# A nanobody against the UPF0102 protein Ajs_0414

The nanobody covered a surface of Ajs_0414, a UPF0102 protein from Pseudomonadota, made up of one face of a helix, a proline-rich loop, a short strand and the C-terminal tail. Such a surface offers nonpolar side chains for packing and exposed backbone for hydrogen bonds. Every structure and binding outcome described here was computed rather than measured.

Target sequence: MGFLGKKVNGSAPARTTRAAGQAGEDRALAHLTAAGLALVERNYRTPGRGGGEIDLILRERDGTLVFVEVRSRGASAYGGAGGSIGVAKQRRIVFAAQHYLLRWPAPPPCRFDAVLIEGDRLQWLRGAFDAA

Starting nanobody: QVQLVESGGGLVQAGGSLRLSCAASGFPFITLAGAWFRRAPGKEREFVAAILLVTGDTYYTDSVKGRFTISRDHAKNTVSLQMNSLRPEDTAVYYCARRRGRTGVREPEPYDYWGQGTRVTVSA

Predicted structure:
């Protein structure tokens, strides 16, 4: 911690974490839109307790809804962003998607993607886990 | 690949109980309703029960109301059927099914995904 400068330690780590998370989501969105996906919504949350959330919702040209989980890790994270999304988290994301889809009488096809960010690297995993 | 796997069937005496479970995996599409249908020997498949997966609203054929309870568990991605006070006429192969839409849940044609079936035999 020689670089401490006596500042980073006591300030708002949550603000720093939120800013880094927002930057990661912005990078993911830029990458996905450059690949031809259209943004539908960010930071969707289900109502009530015990619900779920979805970082990004996009649509392919063919109408497929793409629900995206963005994972970012700092340069000091030795495990990197390569770890899989745990089953419990997958189920919460699927639950949030089910809520989102109530707005259609016949919902479009969908898939679940992940964007893994580690430092300057970004990896887009299409179909990172199954729907239900 | 999409899979629906039923379990919990078997032989039981009249008045007894069984719990059927249906585990879902491998879906490219989200489903919004789950159901159980059954087929008795020599008969056509008939509706038993359905549940709307988000709201929890349930639907039952008249002959099972008050005896059967359909439920879902989002964490395990399962739909279950608790069958109490079983009668010989409940003898059938029970199929679980899932569909993308949430209207017309009693009709078999709108269901997109079907299990292989689990046999329930109720002896007198």
């Amino acid at each position: 911690m020689g670089f401490l400068g006596k500042k980073v330690n006591g300030s708002a780590p949550a603000r720093t974490t939120r800013a880094a998370g927002q930057a990661g989501e912005d990078r993911a969105l830029a990458h996905l839109t450059a690949a031809g996906l259209a943004l539908v919504e960010r930071n969707y949350r289900t109502p009530g307790r015990g619900g779920g959330e979805i970082d990004l919702i996009l649509r392919e040209r063919d109408g497929t809804l793409v629900f995206v989980e963005v994972r970012s890790r700092g340069a000091s994270a030795y495990g990197g962003a390569g770890g899989s999304i745990g089953v419990a988290k997958q189920r919460r994301i699927v639950f949030a998607a089910q809520h989102y889809l109530l707005r259609w009488p016949a919902p479009p096809p969908c898939r679940f993607d992940a964007v893994l960010i580690e430092g300057d690297r970004l990896q887009w995993l299409r179909g990172a886990f199954d729907a239900a | 690949q999409v899979q629906l796997v039923e379990s919990g069937g078997g032989l039981v005496q009249a008045g007894g109980s069984l719990r059927l479970s249906c585990a879902a995996s491998g879906f490219p599409f989200i489903t919004l309703a789950g159901a159980w249908f059954r087929r008795a020997p020599g008969k056509e498949r008939e509706f038993v029960a359905a549940i709307l997966l988000v709201t929890g609203d349930t639907y039952y054929t008249d002959s099972v109301k008050g005896r059967f309870t359909i439920s879902r568990d989002h964490a395990k991605n399962t739909v279950s059927l608790q069958m109490n006070s079983l009668r010989p006429e409940d003898t059938a192969v029970y199929y679980c099914a899932r569909r993308r839409g949430r209207t017309g849940v009693r009709e078999p044609e709108p269901y997109d995904y079907w299990g292989q079936g689990t046999r329930v035999t109720v002896s007198a």

Residues are numbered sequentially along each chain, not by an antibody scheme.

## CDR1 and CDR3 along the tail, loop and helix

Trial 1 changed the nanobody's F to M at position 27 and F to S at position 29, both in CDR1. F27 had rested on target A132 and shared a backbone hydrogen bond with A131, while F29 had lain against target P109. The variant was predicted to bind better and became the working design. M27 kept both tail contacts, whereas S29 only grazed target A131. Less bulk may have suited CDR1, although neither mutation was tested alone.

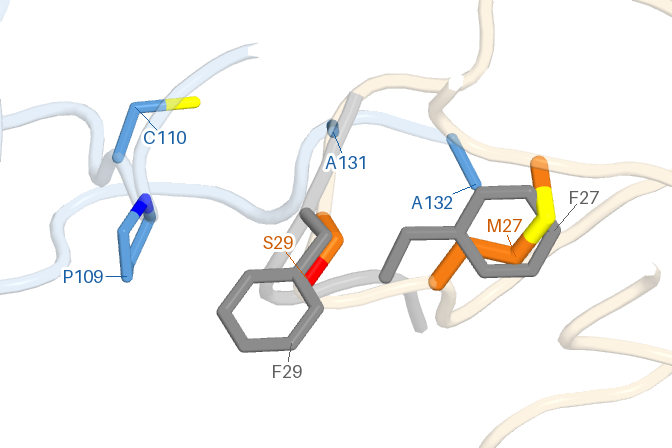
F to M at position 27 and F to S at position 29, with old side chains gray, new ones orange, and target P109, C110, A131 and A132 blue. Throughout, dashed lines are the polar contacts of just the one model drawn; the text follows the consensus of the predictions, so the two can differ.

Trial 2 combined M to F at position 27, on the target's tail, with T to R at position 103, where threonine had brushed target P105. It ranked lower and was set aside. F27 preserved the tail contacts and R103 settled against target P105, but binder R100 lost its packing on target P107, and binder R102 its backbone bond to target P105. The long arginine may have displaced its CDR3 neighbours.

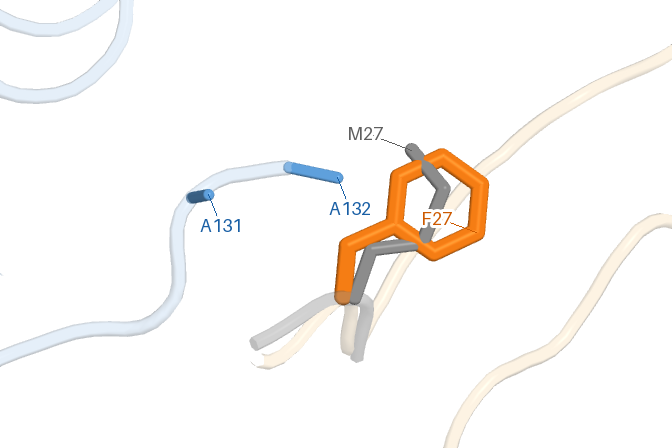
M to F at position 27, beside target A131 and A132.

Trial 3 changed G to I at position 101, where CDR3 had lightly touched target P105, A106 and P107. The mutation was predicted to be highly damaging, and no reliable binding arrangement emerged. A branched side chain probably lacked room so close to the target loop, or restricted a turn that glycine allowed.

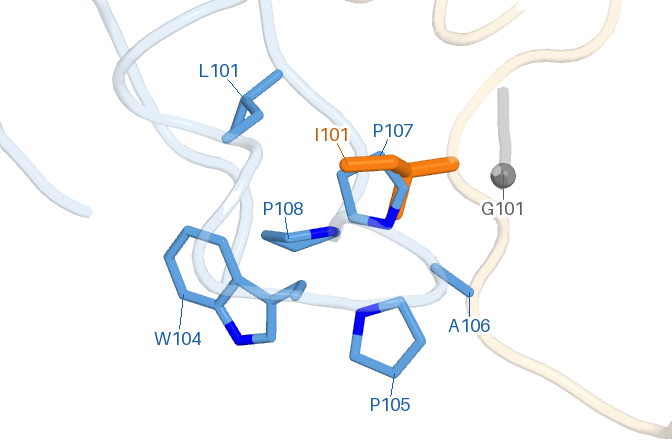
G to I at position 101, overlaid on the earlier pose near target L101 and W104 to P108.

Trial 4 changed I to M at position 30. The isoleucine had nestled among A97, Q98 and L101 of the target helix and C110 and F112 of the strand. The modelled interaction became much weaker, and the nanobody's placement was uncertain. Both residues are hydrophobic, so this pocket seemed to select for isoleucine's compact, branched shape.

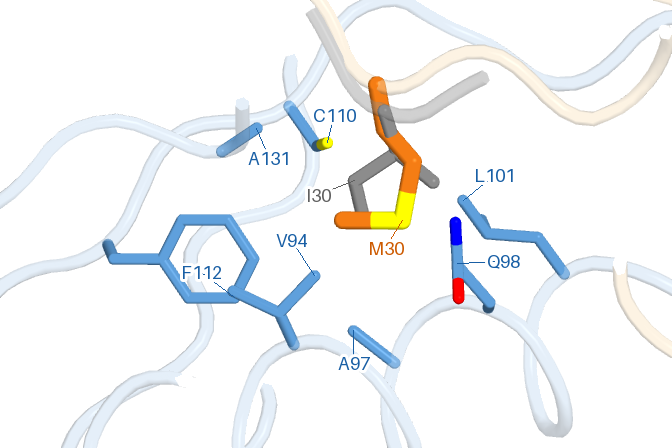
I to M at position 30, among target A97, Q98, L101, C110 and F112.

Trial 5 paired P to W at position 28 with R to M at position 100. P28 had skimmed target C110, D130 and A131, and R100 had leaned on target P107. This pair was predicted to bind worse and was dropped. W28 made only faint contact with target C110 and A131, as did M100 with target P107. Reduced packing on the loop or the loss of proline's rigidity could have been responsible.

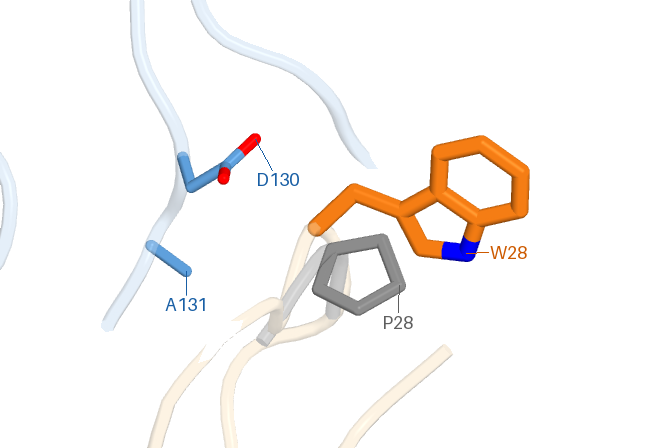
P to W at position 28, near target D130 and A131.

## The edges of the interface

Trial 6 changed T to V at position 55 in CDR2 and P to K at position 110 in CDR3. Neither old residue had touched the target consistently. The variant ranked far higher and became the working design. V55 just reached target L102, and K110 made no lasting contact.

Elsewhere, binder G26 gained a backbone bond with target A132, and binder S29 packed against target C110 and hydrogen-bonded to its backbone. Binder T31 and L32 lost contacts with target Q98, as did binder H74 with target F95. The benefit may therefore have been indirect, through a shift toward the strand and tail, and could not be assigned to either mutation.

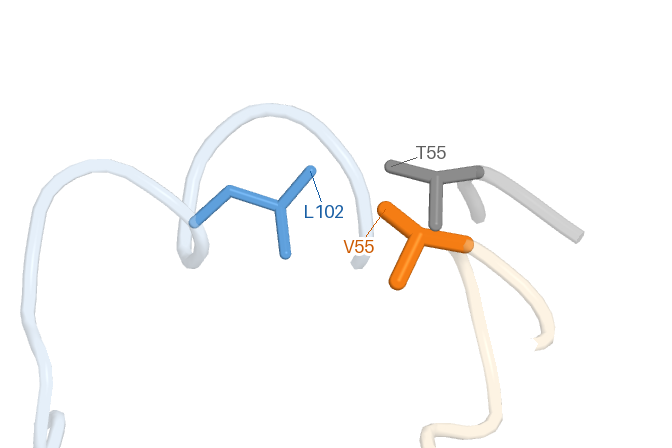
T to V at position 55, beside target L102.

Trial 7 changed T to Y at position 103, where threonine still only brushed target P105. Predicted binding was much worse. Y103 packed against that proline, but binder R102 lost its own packing there and its hydrogen bonds to the backbone of target W104 and P105. As in trial 2, a large residue here appeared to gain contact at its neighbour's expense.

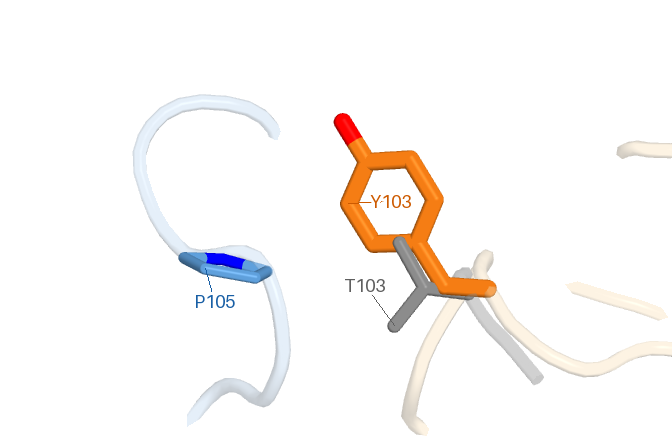
T to Y at position 103, beside target P105.

## CDR1 beside the C-terminal tail

Trial 8 combined M to H at position 27 with R to M at position 100. M27 had rested on target A132 and formed backbone bonds with A131 and A132, while R100 had packed against target P109. The variant ranked far lower and could not be placed confidently. Either a more polar ring at the tail or the removal of arginine could have contributed.

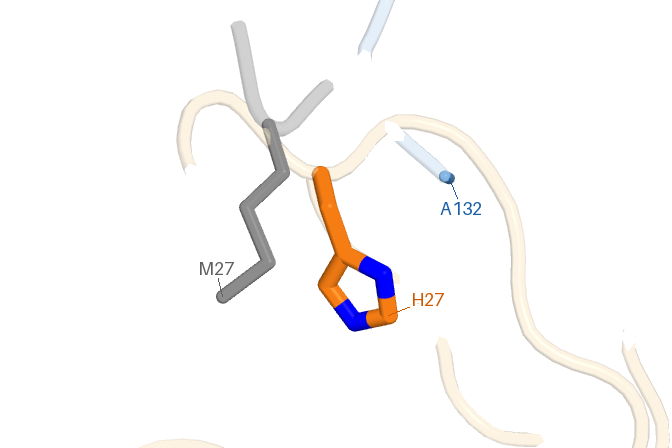
M to H at position 27, beside target A132.

Trial 9 changed M to L at position 27, on those same tail residues, and P to R at position 28, where proline had skimmed the target's strand and tail. The modelled interaction got weaker. L27 and R28 reproduced the old contacts, which thus offered no explanation.

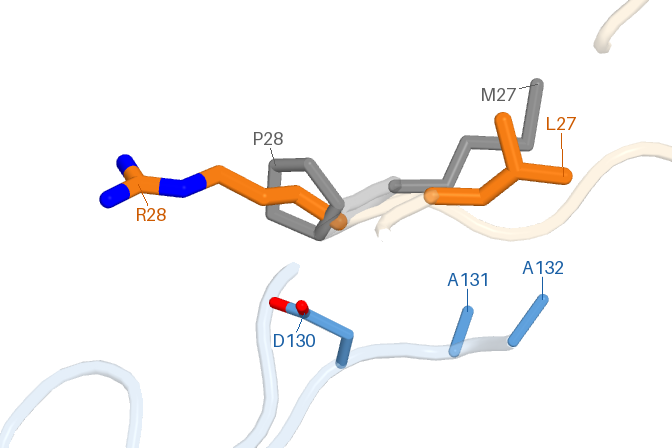
M to L at position 27 and P to R at position 28, near target D130, A131 and A132.

## The helix face and the loop beyond it

Trial 10 changed R to E at position 102. This arginine had hydrogen-bonded to the backbone of target L102 and W104, and had met P105 through both packing and a backbone-to-backbone bond. The charge reversal was predicted to be severely damaging, leaving no dependable model of the complex. Arginine can donate hydrogen bonds to the carbonyls exposed where a helix ends, whereas glutamate would probably repel them.

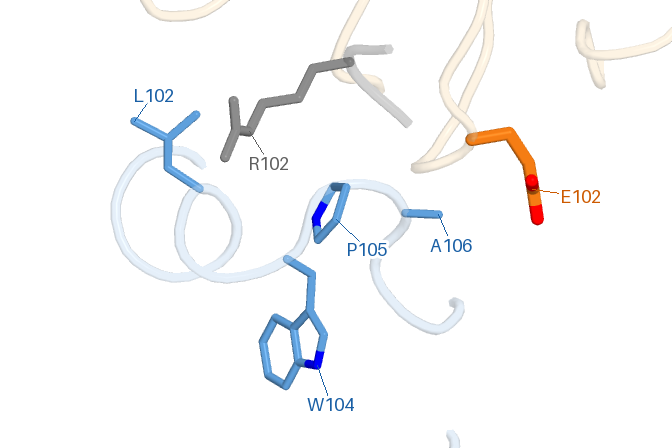
R to E at position 102, overlaid on the earlier pose near target L102, W104, P105 and A106.

Trial 11 joined V to N at position 54 with R to V at position 100. V54 had sat against Q98, H99 and L102 of the target helix, and R100 against target P109. The variant was predicted to bind far worse, and its new contacts could not be established. Asparagine may have been too polar for the helix face, or valine too short to reach the loop.

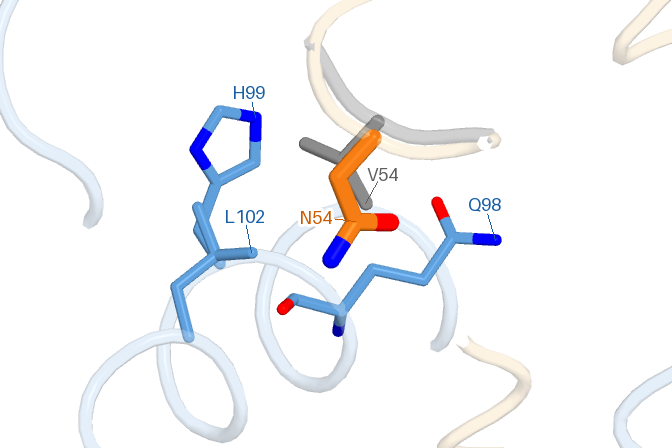
V to N at position 54, overlaid on the earlier pose near target Q98, H99 and L102.

Trial 12 altered that helix contact alone, changing V to D at position 54. It ranked far below the working design, with no convincing placement. Burying a carboxylate means stripping away its water, a cost this patch was unlikely to repay.

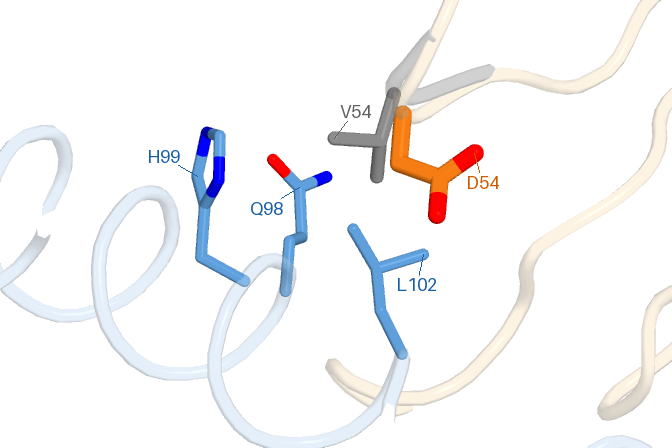
V to D at position 54, overlaid on the earlier pose near target Q98, H99 and L102.

Trial 13 changed R to S at position 102 and T to Y at position 103. The arginine had bonded to the backbone of target L102, W104 and P105, and the threonine had grazed the last of these. The modelled interaction weakened greatly, and its geometry was unresolved. Serine was probably too short to replace arginine, although the tyrosine had already been very costly by itself.

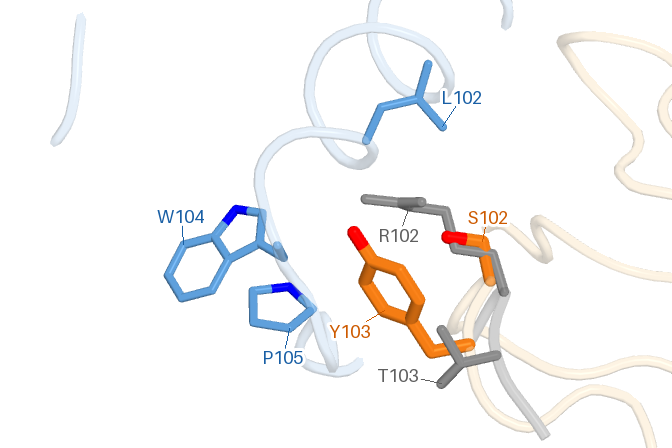
R to S at position 102 and T to Y at position 103, near target L102, W104 and P105.

## CDR1 between strand and tail

Trial 14 changed M to G at position 27, removing the side chain that had rested on target A132. The variant ranked lower. G27 kept both backbone bonds to the tail and added one to target D130. Binder V2, I30 and T31 gained contacts with target A132, A131 and Q98, respectively, but binder S29 lost its hold on target C110, and binder I30 its packing on target A97. Methionine may have helped seat the whole loop.

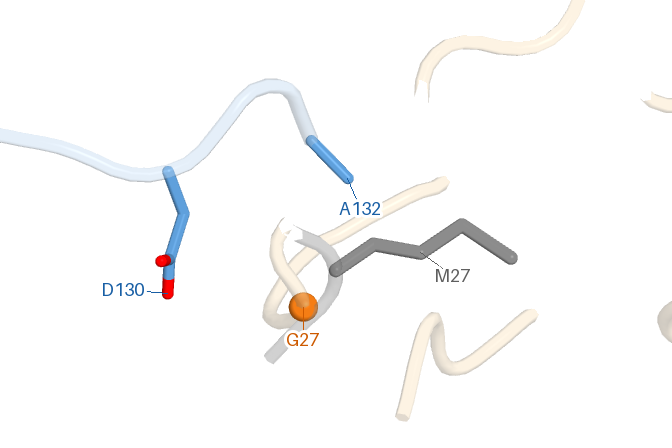
M to G at position 27, near target D130 and A132.

Trial 15 changed S to G at position 29, where serine had packed against target C110 and hydrogen-bonded to its backbone. The mutation was predicted to be advantageous and entered the working design. G29 only lightly touched target C110 and A131, so the contacts did not explain the gain. Glycine perhaps allowed a more relaxed turn beside binder I30.

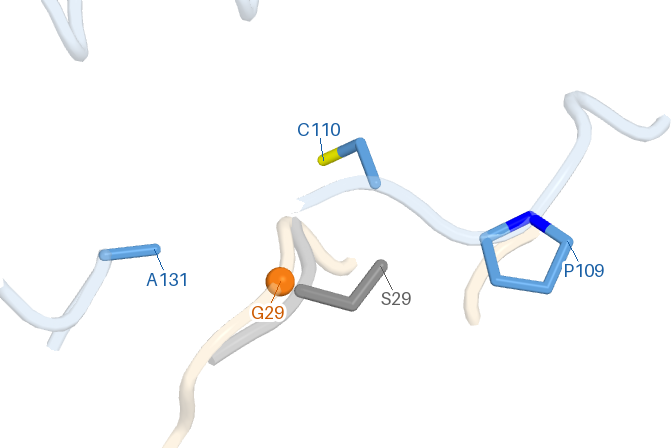
S to G at position 29, near target P109, C110 and A131.

Trial 16 changed P to Y at position 28, where proline had made glancing contact with target C110 to F112 and F129 to A131. The variant was predicted to bind much worse and had no trustworthy placement. Every variant lacking this proline ranked lower, suggesting that its ring shaped CDR1, though why tyrosine fared especially badly was unclear.

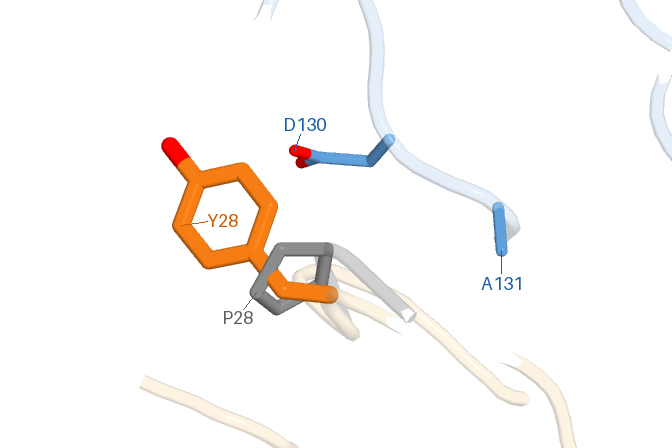
P to Y at position 28, near target D130 and A131.

## The interface as a whole

The best design came from trial 15 and ranked far above the start, with a confidently predicted interface. It carried F to M at position 27, F to G at position 29, T to V at position 55 and P to K at position 110.

Final nanobody: QVQLVESGGGLVQAGGSLRLSCAASGMPGITLAGAWFRRAPGKEREFVAAILLVVGDTYYTDSVKGRFTISRDHAKNTVSLQMNSLRPEDTAVYYCARRRGRTGVREPEKYDYWGQGTRVTVSA

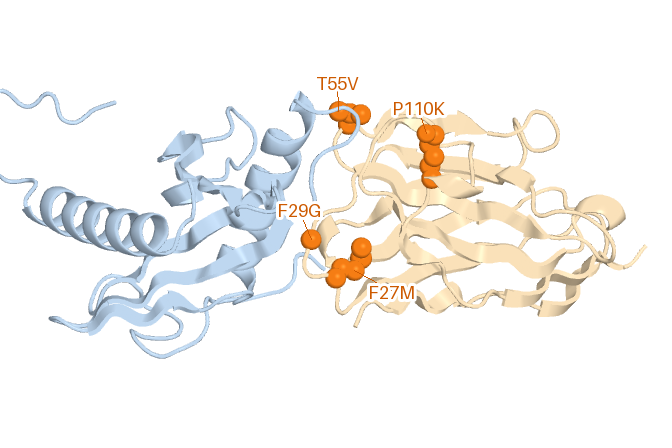
The final complex, with the target pale blue, the binder pale orange and side chains that differ from the start as orange spheres.

The predictions favored a binder that combined close nonpolar packing with hydrogen bonds to the target's backbone. In CDR1, this meant G26 and M27 pairing with the tail, proline at 28, glycine at 29, branched I30 between helix and strand, and L32 against target L101 and P107. In CDR2, small, hydrophobic V54 covered the helix face. In CDR3, R100 and R102 donated hydrogen bonds along the helix end and proline-rich loop, with small G101 and T103 beside them. Binder V55 and K110 were favored as a pair.

The predictions argued against bulky residues at binder positions 28, 101 and 103, methionine at 30, and negative charge at 54 or 102. They also disfavored new contacts made at the expense of R102's hydrogen bonds.